# A helical minibinder against a MarR-family regulator

A tryptophan on a helix near the C-terminus is the landmark of this site on a MarR-family DNA-binding transcriptional regulator from Sphingomonadaceae. Its broad ring lies beside alanines and leucines, with charged residues farther out.

Target sequence: MILASSREARDRPRDRERLARIMLRSRERRKHSFPSVTFGEPGWDMILQLYVAYCAGEVIDVSGLCGCTGVSKTTALRHLDRLAAQQLVERLDDSADGRRIFVQPSKTLLEQTEQWLDAASLSLDIESS

Starting minibinder, 63 residues: MKFTEAQKLRVFRELEGRAERIVRRLFAIIGLDPDDPATAMMRNGLFKDFTGVLLDRWLEANA

Predicted starting complex, target first:
């Protein structure tokens, strides 16, 4: 039986969500601080947004997700399409009312995001001393 | 006063050094070579991300 320390196991999900939210806030702040600068990685912004929504038990639609990236909608949709083609996200069509399409992370994306956040937290902890 | 622009710049420079070490350690953990030119864009993006995270932590700790 292989267990992380009891304290680490209890805190890991909360630590993951907290780090993802901090990263999103920092990325938003830099976009507002430097509005004439184009920052790359709209796909990473989407992954973080999807993860935070998942942790909060919330859904996010295509328009909301694209709007968080700070790039044009056409560019954002291209990145979303790339994630979907890699089966990292799933679109859920709600045609009942105004063609809202919701996006959720796949199980694979959640696992990869959690592994990444755990590695990032470990690296941050080592440098925080 | 809390922080002058000069003080923020000095703190930012120090946090950049820490962010660089964080990114290199993260690359080692996940099996990526931080000196491979193919990873430069990812490395630079992550460097900026962690610099921001460290600055946020510092500002909240020193508010």
């Amino acid at each position: 039986m292989i267990l992380a320390s009891s304290r680490e196991a209890r805190d890991r999900p909360r630590d993951r969500e907290r780090l993802a939210r901090i990263m999103l806030r920092s990325r938003e702040r830099r976009k507002h601080s430097f509005p004439s600068v184009t920052f790359g990685e709209p796909g990473w912004d989407m992954i973080l947004q999807l993860y935070v929504a998942y942790c909060a038990g919330e859904v996010i639609d295509v328009s909301g997700l694209c709007g968080c990236t700070g790039v044009s909608k056409t560019t954002a949709l291209r990145h979303l399409d790339r994630l979907a083609a890699q089966q990292l996200v799933e679109r859920l069509d709600d045609s009942a009312d105004g063609r809202r399409i919701f996006v959720q992370p796949s199980k694979t994306l959640l696992e990869q995001t959690e592994q990444w956040l755990d590695a990032a937290s470990l690296s941050l902890d080592i440098e925080s001393s | 006063m809390k922080f002058t622009e000069a003080q923020k710049l000095r703190v930012f420079r120090e946090l950049e050094g820490r962010a660089e070490r964080i990114v290199r350690r993260l690359f080692a953990i996940i099996g990526l070579d931080p000196d491979d030119p193919a990873t430069a864009m990812m490395r630079n993006g992550l460097f900026k991300d962690f610099t921001g995270v460290l600055l946020d932590r510092w500002l909240e700790a020193n508010a």

All structures, and all judgments of whether binding rose, fell or held, were computed rather than measured. Each variant was made from the best design so far, called the reference, and compared with it.

## The Trp116 patch and its charged rim

Engagement of the target by the Leu46Ile variant was predicted to wane. Leu46, on the binder's second helix, had rested against target Trp116, whereas the variant could not be placed reliably. Isoleucine is just as hydrophobic but branches closer to the backbone, so its shape or lower helix propensity may have been responsible.

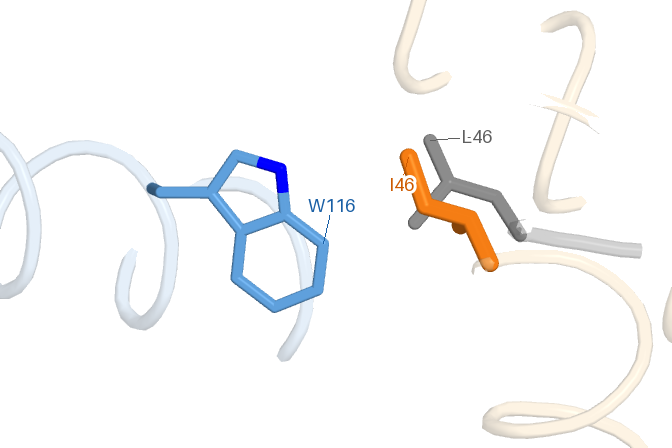
Leu46Ile beside target Trp116, with the old side chain in gray, the new one in orange and the target in blue. Here and below, any dashes link polar atoms that lie close in one sampled model; some don't hold up in repeat predictions, and the text doesn't count them.

When introduced together, Arg21Glu and Arg57Gly impaired predicted binding. Binder Arg21, on the first helix, had formed a salt bridge with target Glu127, and Arg57, on the second, a hydrogen bond with target Ser128. No dependable pose emerged. A carboxylate facing Glu127 would plausibly be repelled, but the effects of the two mutations could not be separated.

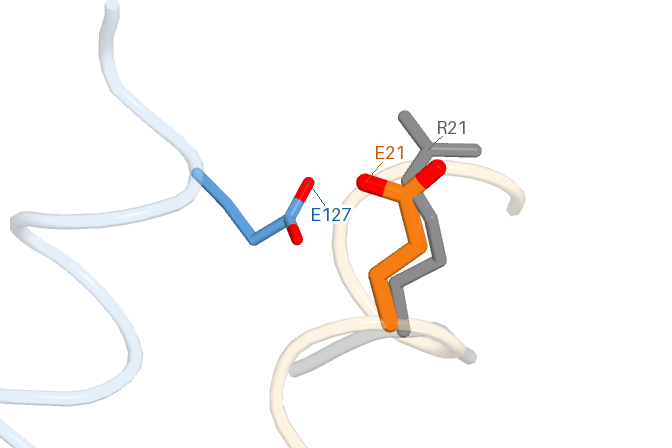
Arg21Glu near target Glu127, with the variant laid onto the reference pose.

Computationally, the binder carrying Arg21Gly alone bound less well than the reference, and its placement was uncertain. Glycine cannot form the salt bridge to target Glu127 and also tends to loosen a helix, so either cost could have contributed.

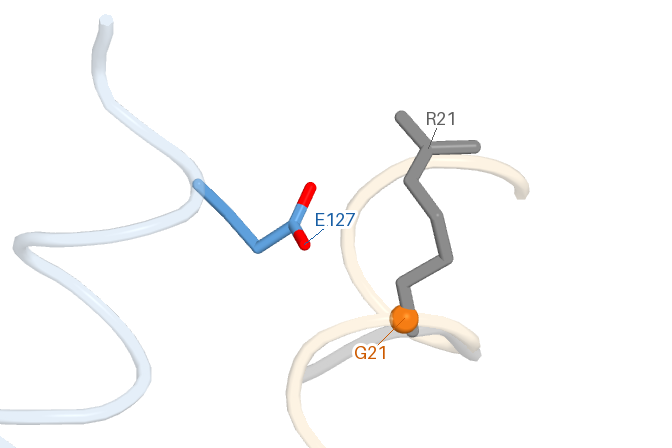
Arg21Gly near target Glu127, superimposed on the reference pose.

Predicted engagement weakened with Phe50Tyr and Arg57Leu, both on the second helix. Binder Phe50 had sat among target Trp116, Ala120 and Leu124, a nonpolar setting that may accommodate a hydroxyl poorly. A leucine side chain, for its part, could not hydrogen-bond to target Ser128. Without a trustworthy model of the complex, both explanations remained inferences.

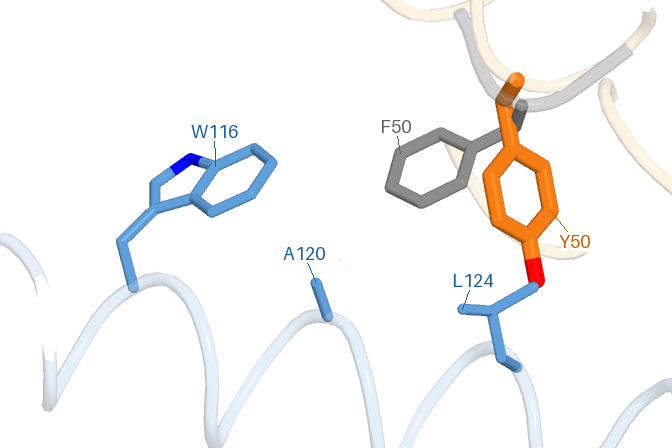
Phe50Tyr among target Trp116, Ala120 and Leu124, overlaid on the reference pose.

Introducing Leu46Ala with Asp56Ser reduced modelled binding and left the docking unresolved. Both mutations shortened second-helix side chains, one that had reached target Trp116 and one that had paired with target Arg29. Lost hydrophobic surface, lost charge or both could account for the result. The starting design remained the reference.

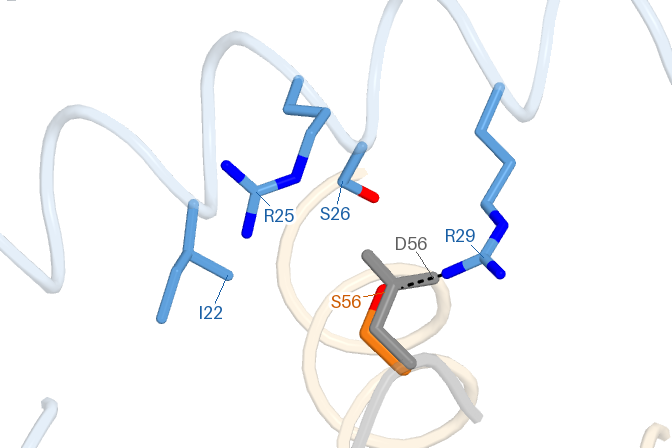
Asp56Ser with target Ile22, Arg25, Ser26 and Arg29.

## Along the target helix bearing Ser26 and Arg30

In the calculations, the Lys48Gln variant bound comparably to the reference. The lysine, on the binder's second helix, had only grazed target Arg30, while glutamine formed a hydrogen bond with it. A neutral amide is a reasonable neighbour for arginine, but the bond brought no evident advantage and the mutation was set aside.

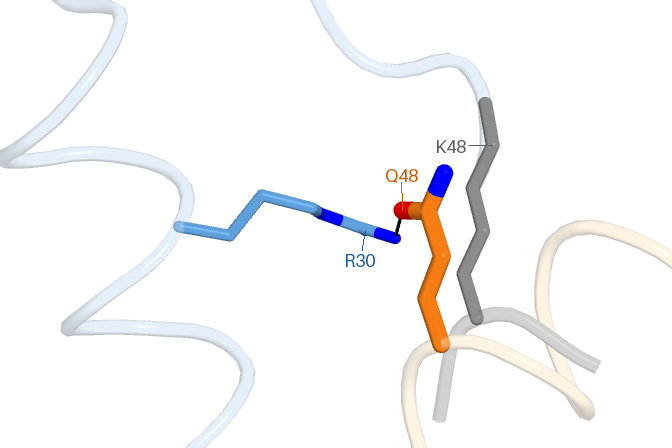
Lys48Gln next to target Arg30.

Engagement by the Val53Ile variant was predicted to intensify greatly. Valine, on the second helix, had contacted target Ile22 and Met23. Isoleucine kept the former contact, and its backbone hydrogen-bonded to target Ser26. The whole binder also shifted, bringing its Glu5 against target Phe34 and Pro35 and into a hydrogen bond with the backbone of target Ser36.

In exchange, binder Arg21 and Leu26 lost their packing against target Glu127 and Trp116, respectively, and binder Ile22 lost its backbone bond to target Ser123. The benefit probably reflected this reseating as well as the added carbon. The variant became the reference.

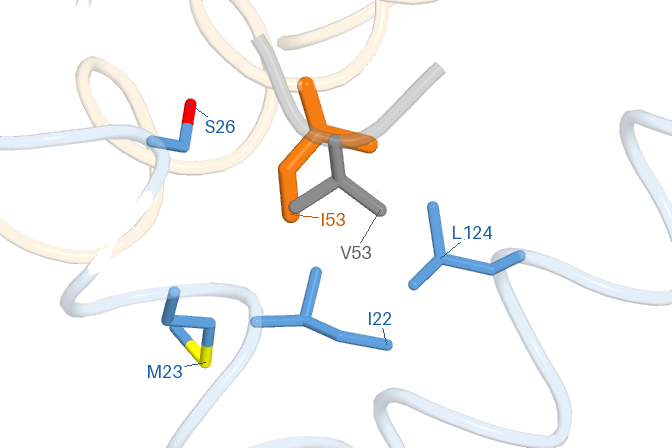
Val53Ile with target Ile22, Met23, Ser26 and Leu124.

## Between the Phe34 loop and the C-terminal helix

Added to the first helix, Phe12Tyr and Ile22Leu improved predicted binding. Binder Phe12 had touched target Phe34, and tyrosine extended that contact to target Arg30 and Phe39, a partly aromatic, partly polar corner that should suit a phenol. Binder Leu22 stayed against target Ser123 and Glu127 and regained the backbone bond to Ser123, but left target Leu124, which binder Ile53 now reached. Binder Asn44 also met target Glu41. Both mutations were carried forward, their separate contributions unknown.

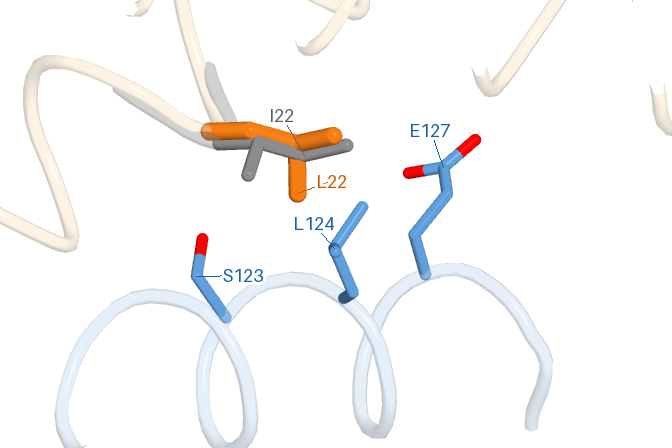
Ile22Leu on the binder beside target Ser123, Leu124 and Glu127.

The binder carrying Ile53Met was computed to bind better than the reference, and replaced it. Isoleucine had lain against target Ile22 and Leu124, whereas methionine reached target Met23 and made a backbone hydrogen bond to target Ser26. Binder Lys8 gained contact with target Ser33, while binder Tyr12, Phe50 and Gly52 gave up interactions. A flexible chain may have fitted this arrangement well, although the mixed exchange did not clearly explain the gain.

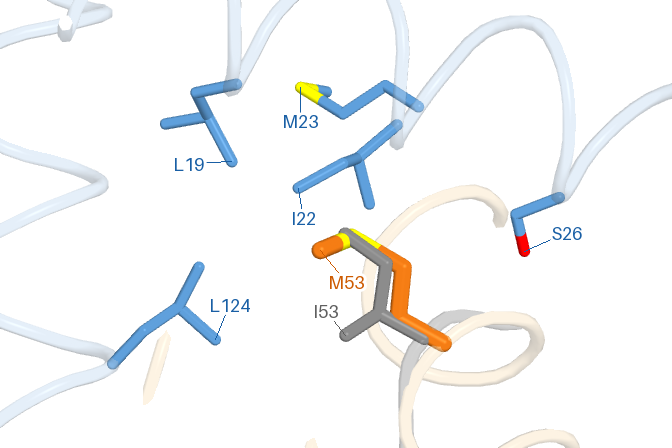
Ile53Met with target Leu19, Ile22, Met23, Ser26 and Leu124.

Modelled engagement strengthened with Leu26Val, Ile30Leu, Met42Gln and Lys48Gln together. On the first helix, Val26 kept target Ala119 and Ala120 and added Trp116, while Leu30 kept target Gln115 and added Trp116 and Ala119. On the second, Gln42 lay against target Trp44 and Trp116, as methionine had. Binder Gln48 retained its backbone bond to target Arg30 but traded lysine's salt bridge with target Glu41 for a hydrogen bond to the backbone of target Gly40.

Elsewhere, binder Tyr12 returned to target Arg30, and binder Arg21 and Arg25 gained polar links to target Glu127 and Ser123, respectively, while binder Met53 left target Met23. Fuller enclosure of target Trp116 was a plausible cause, but no single mutation could be credited. All four entered the reference.

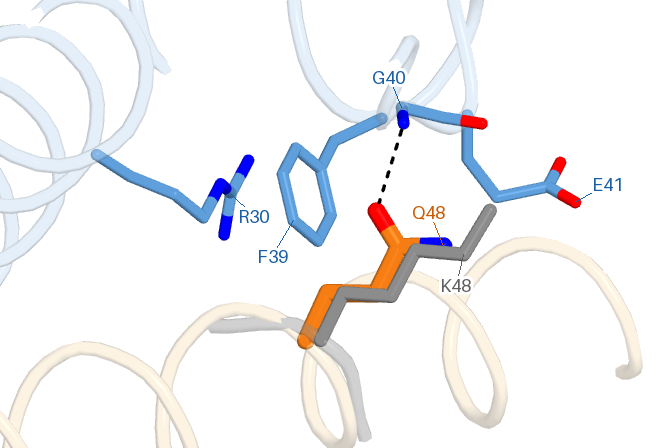
Lys48Gln with target Arg30, Phe39, Gly40 and Glu41.

## The binder's second helix and the Trp44 surface

Introducing Thr39Val and Asp49Ser had no appreciable effect on predicted binding. In the binder's connecting loop, valine touched target Trp116 as threonine had. On the second helix, Ser49 lost the salt bridge to target Arg27 but kept the contact with target Met23 and the hydrogen bond to target Trp44. New contacts, including binder Met41 with target Leu83, may have compensated, or the bridge may have mattered little. Neither mutation was retained.

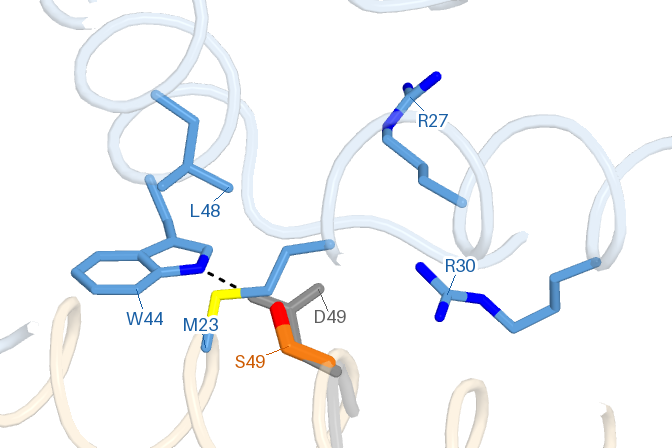
Asp49Ser with target Met23, Arg27, Arg30, Trp44 and Leu48.

Computationally, the variant with Asp35Ser and Met53Ile matched the reference, which stayed in place. Binder loop position 35 had no persistent target contact with either side chain. Ile53 lacked methionine's reach to target Leu19 but preserved the interactions with target Ile22 and Ser26. Methionine's earlier advantage may therefore have depended on the surrounding sequence.

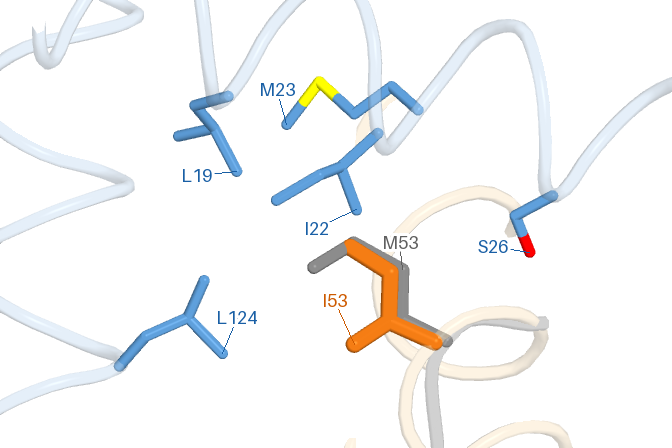
Met53Ile with target Leu19, Ile22, Met23, Ser26 and Leu124.

Engagement by the Asn44Asp variant was predicted to persist unchanged. The second-helix asparagine had hydrogen-bonded to target Glu41, but aspartate only brushed it, as might be expected of like charges. Binder Met41 gained target Leu83, and binder Met53 lost target Leu19. The hydrogen bond appeared dispensable, though asparagine stayed in the reference.

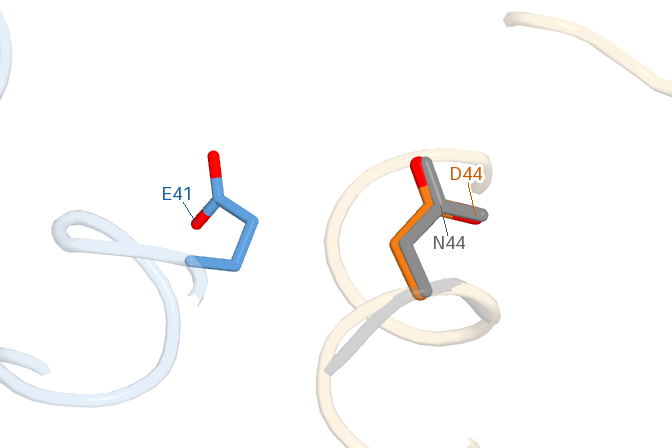
Asn44Asp beside target Glu41.

Placed in this binder, Gln42Glu left modelled binding much as it was and was not adopted. Glutamate lay against target Trp44 and Trp116 just as glutamine had, and binder Gly45 added a backbone hydrogen bond to target Arg27. The rings may mainly have contacted the aliphatic stem that these side chains share.

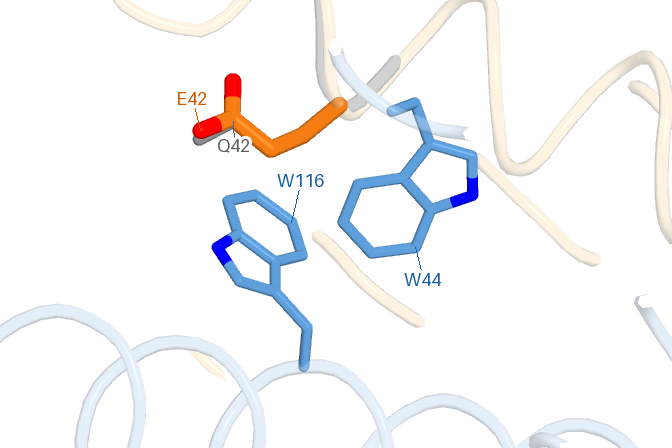
Gln42Glu with target Trp44 and Trp116.

## The end of the binder's first helix

The binder carrying Phe27Asp was computed to bind about as well as the reference. Phenylalanine had leaned on target Trp116, while aspartate found no lasting partner, and binder Leu46 picked up target Met23. Apparently not every contact with the tryptophan was essential. The reference kept phenylalanine.

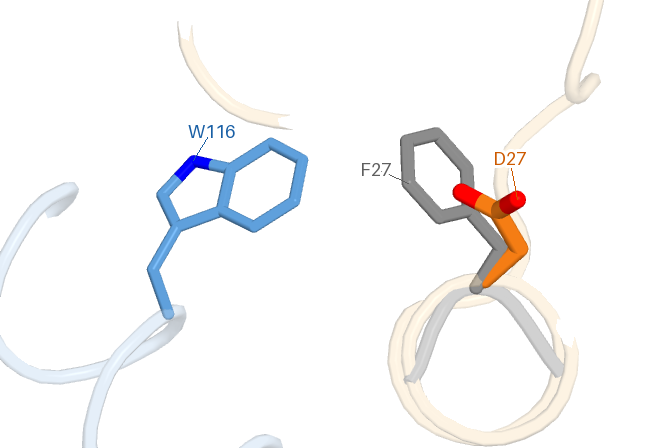
Phe27Asp near target Trp116.

Predicted engagement held steady with Ile29Leu. Both isomers covered target Ala119, Leu122 and Ser123, suggesting that this surface accepted either branching pattern, unlike the setting of binder Leu46. The mutation was not carried forward.

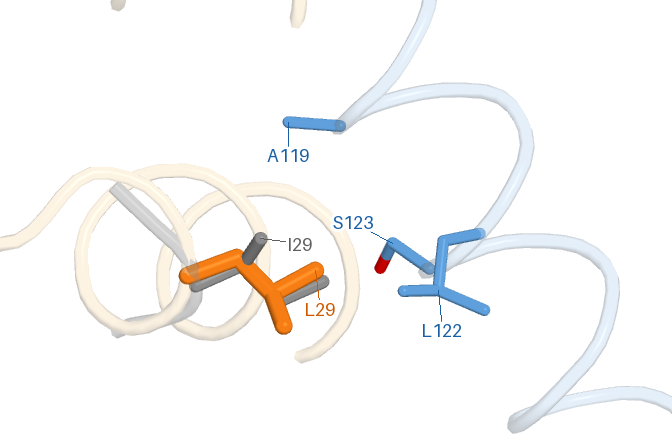
Ile29Leu against target Ala119, Leu122 and Ser123.

## The target's loop phenylalanines and helical tryptophans

Together, Gln48Glu and Met53Ile made no clear difference to expected binding. Binder Glu48 preserved the hydrogen bonds with target Arg30 and Gly40 and also touched target Phe39, but its charge produced no salt bridge. Binder Ile53 again held target Ile22 and Ser26 without reaching Leu19, and the backbone of binder Gly45 bonded to target Arg27. The local network was largely conserved, and the reference stood.

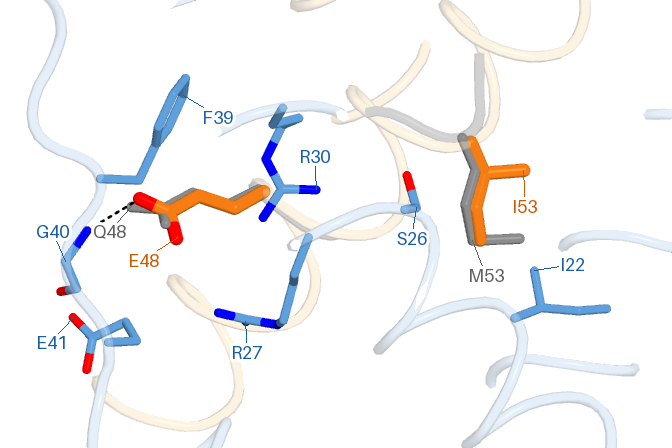
Gln48Glu and Met53Ile with target Ile22, Ser26, Arg27, Arg30, Phe39, Gly40 and Glu41.

By computation, the Leu9Trp variant bound on a par with the reference. Early in the first helix, leucine had touched target Phe34, and the larger indole also spread over target Val37 and Phe39. However, binder Glu5 lost its contact with target Pro35 and its bond to the backbone of target Ser36. These changes may have cancelled out, and leucine was kept.

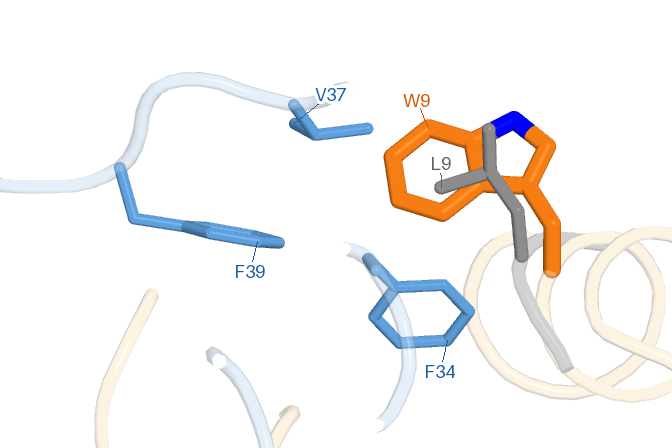
Leu9Trp with target Phe34, Val37 and Phe39.

Engagement by the Gln42Ile variant was essentially unaltered in the prediction, so the reference did not change. Isoleucine contacted target Trp44 and Trp116, as methionine, glutamine and glutamate had at this second-helix position. That tolerance suggested that some aliphatic surface was enough, whatever the end group.

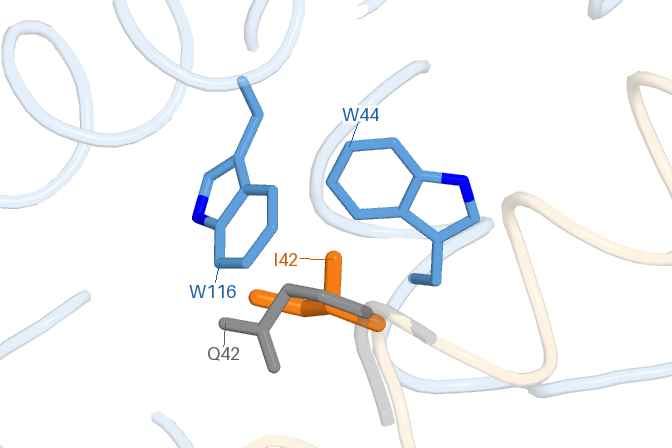
Gln42Ile with target Trp44 and Trp116.

## The interface as a whole

The best design combined Phe12Tyr, Ile22Leu, Leu26Val, Ile30Leu, Met42Gln, Lys48Gln and Val53Met, and was predicted to bind far better than the start, with a confidently modelled interface.

Final sequence: MKFTEAQKLRVYRELEGRAERLVRRVFAILGLDPDDPATAMQRNGLFQDFTGMLLDRWLEANA

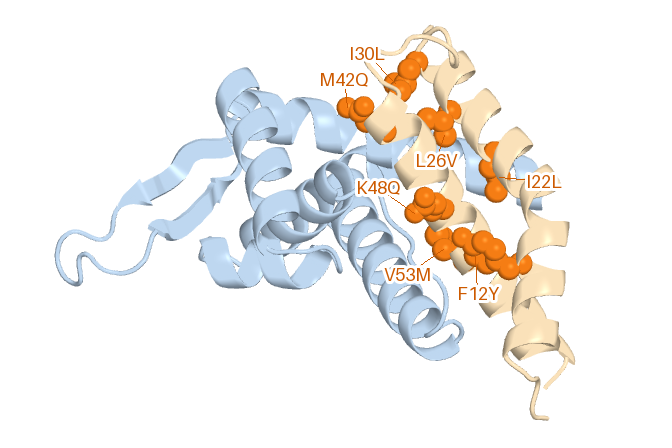
The final complex, with the target in pale blue, the binder in pale orange and side chains that differ from the start as orange spheres.

The predictions favored a hydrophobic face against the target helix running from Trp116 to Leu124, supplied by binder Leu22, Val26, Ile29, Leu30, Leu46 and Phe50. At binder position 53, facing target Ile22 and Ser26, they preferred isoleucine or methionine to valine, the clearest gain traceable to one position. Binder Glu5, Leu9 and the aromatic Tyr12 covered the target's Phe34 loop. At the rim, the favored design set binder Arg18, Arg21 and Arg25 against target Glu127, and binder Asp56 against target Arg29.

Binder positions 27, 42 and 44 tolerated different chemistry, and extra bulk at position 9 brought no predicted benefit. The changes to avoid, judged in the starting design, were isoleucine at binder position 46 and glycine at 21. Acid at 21, alanine at 46, tyrosine at 50, and loss of binder Asp56 or Arg57 also warranted caution, although each lowered predicted binding only as part of a pair and was never tested alone.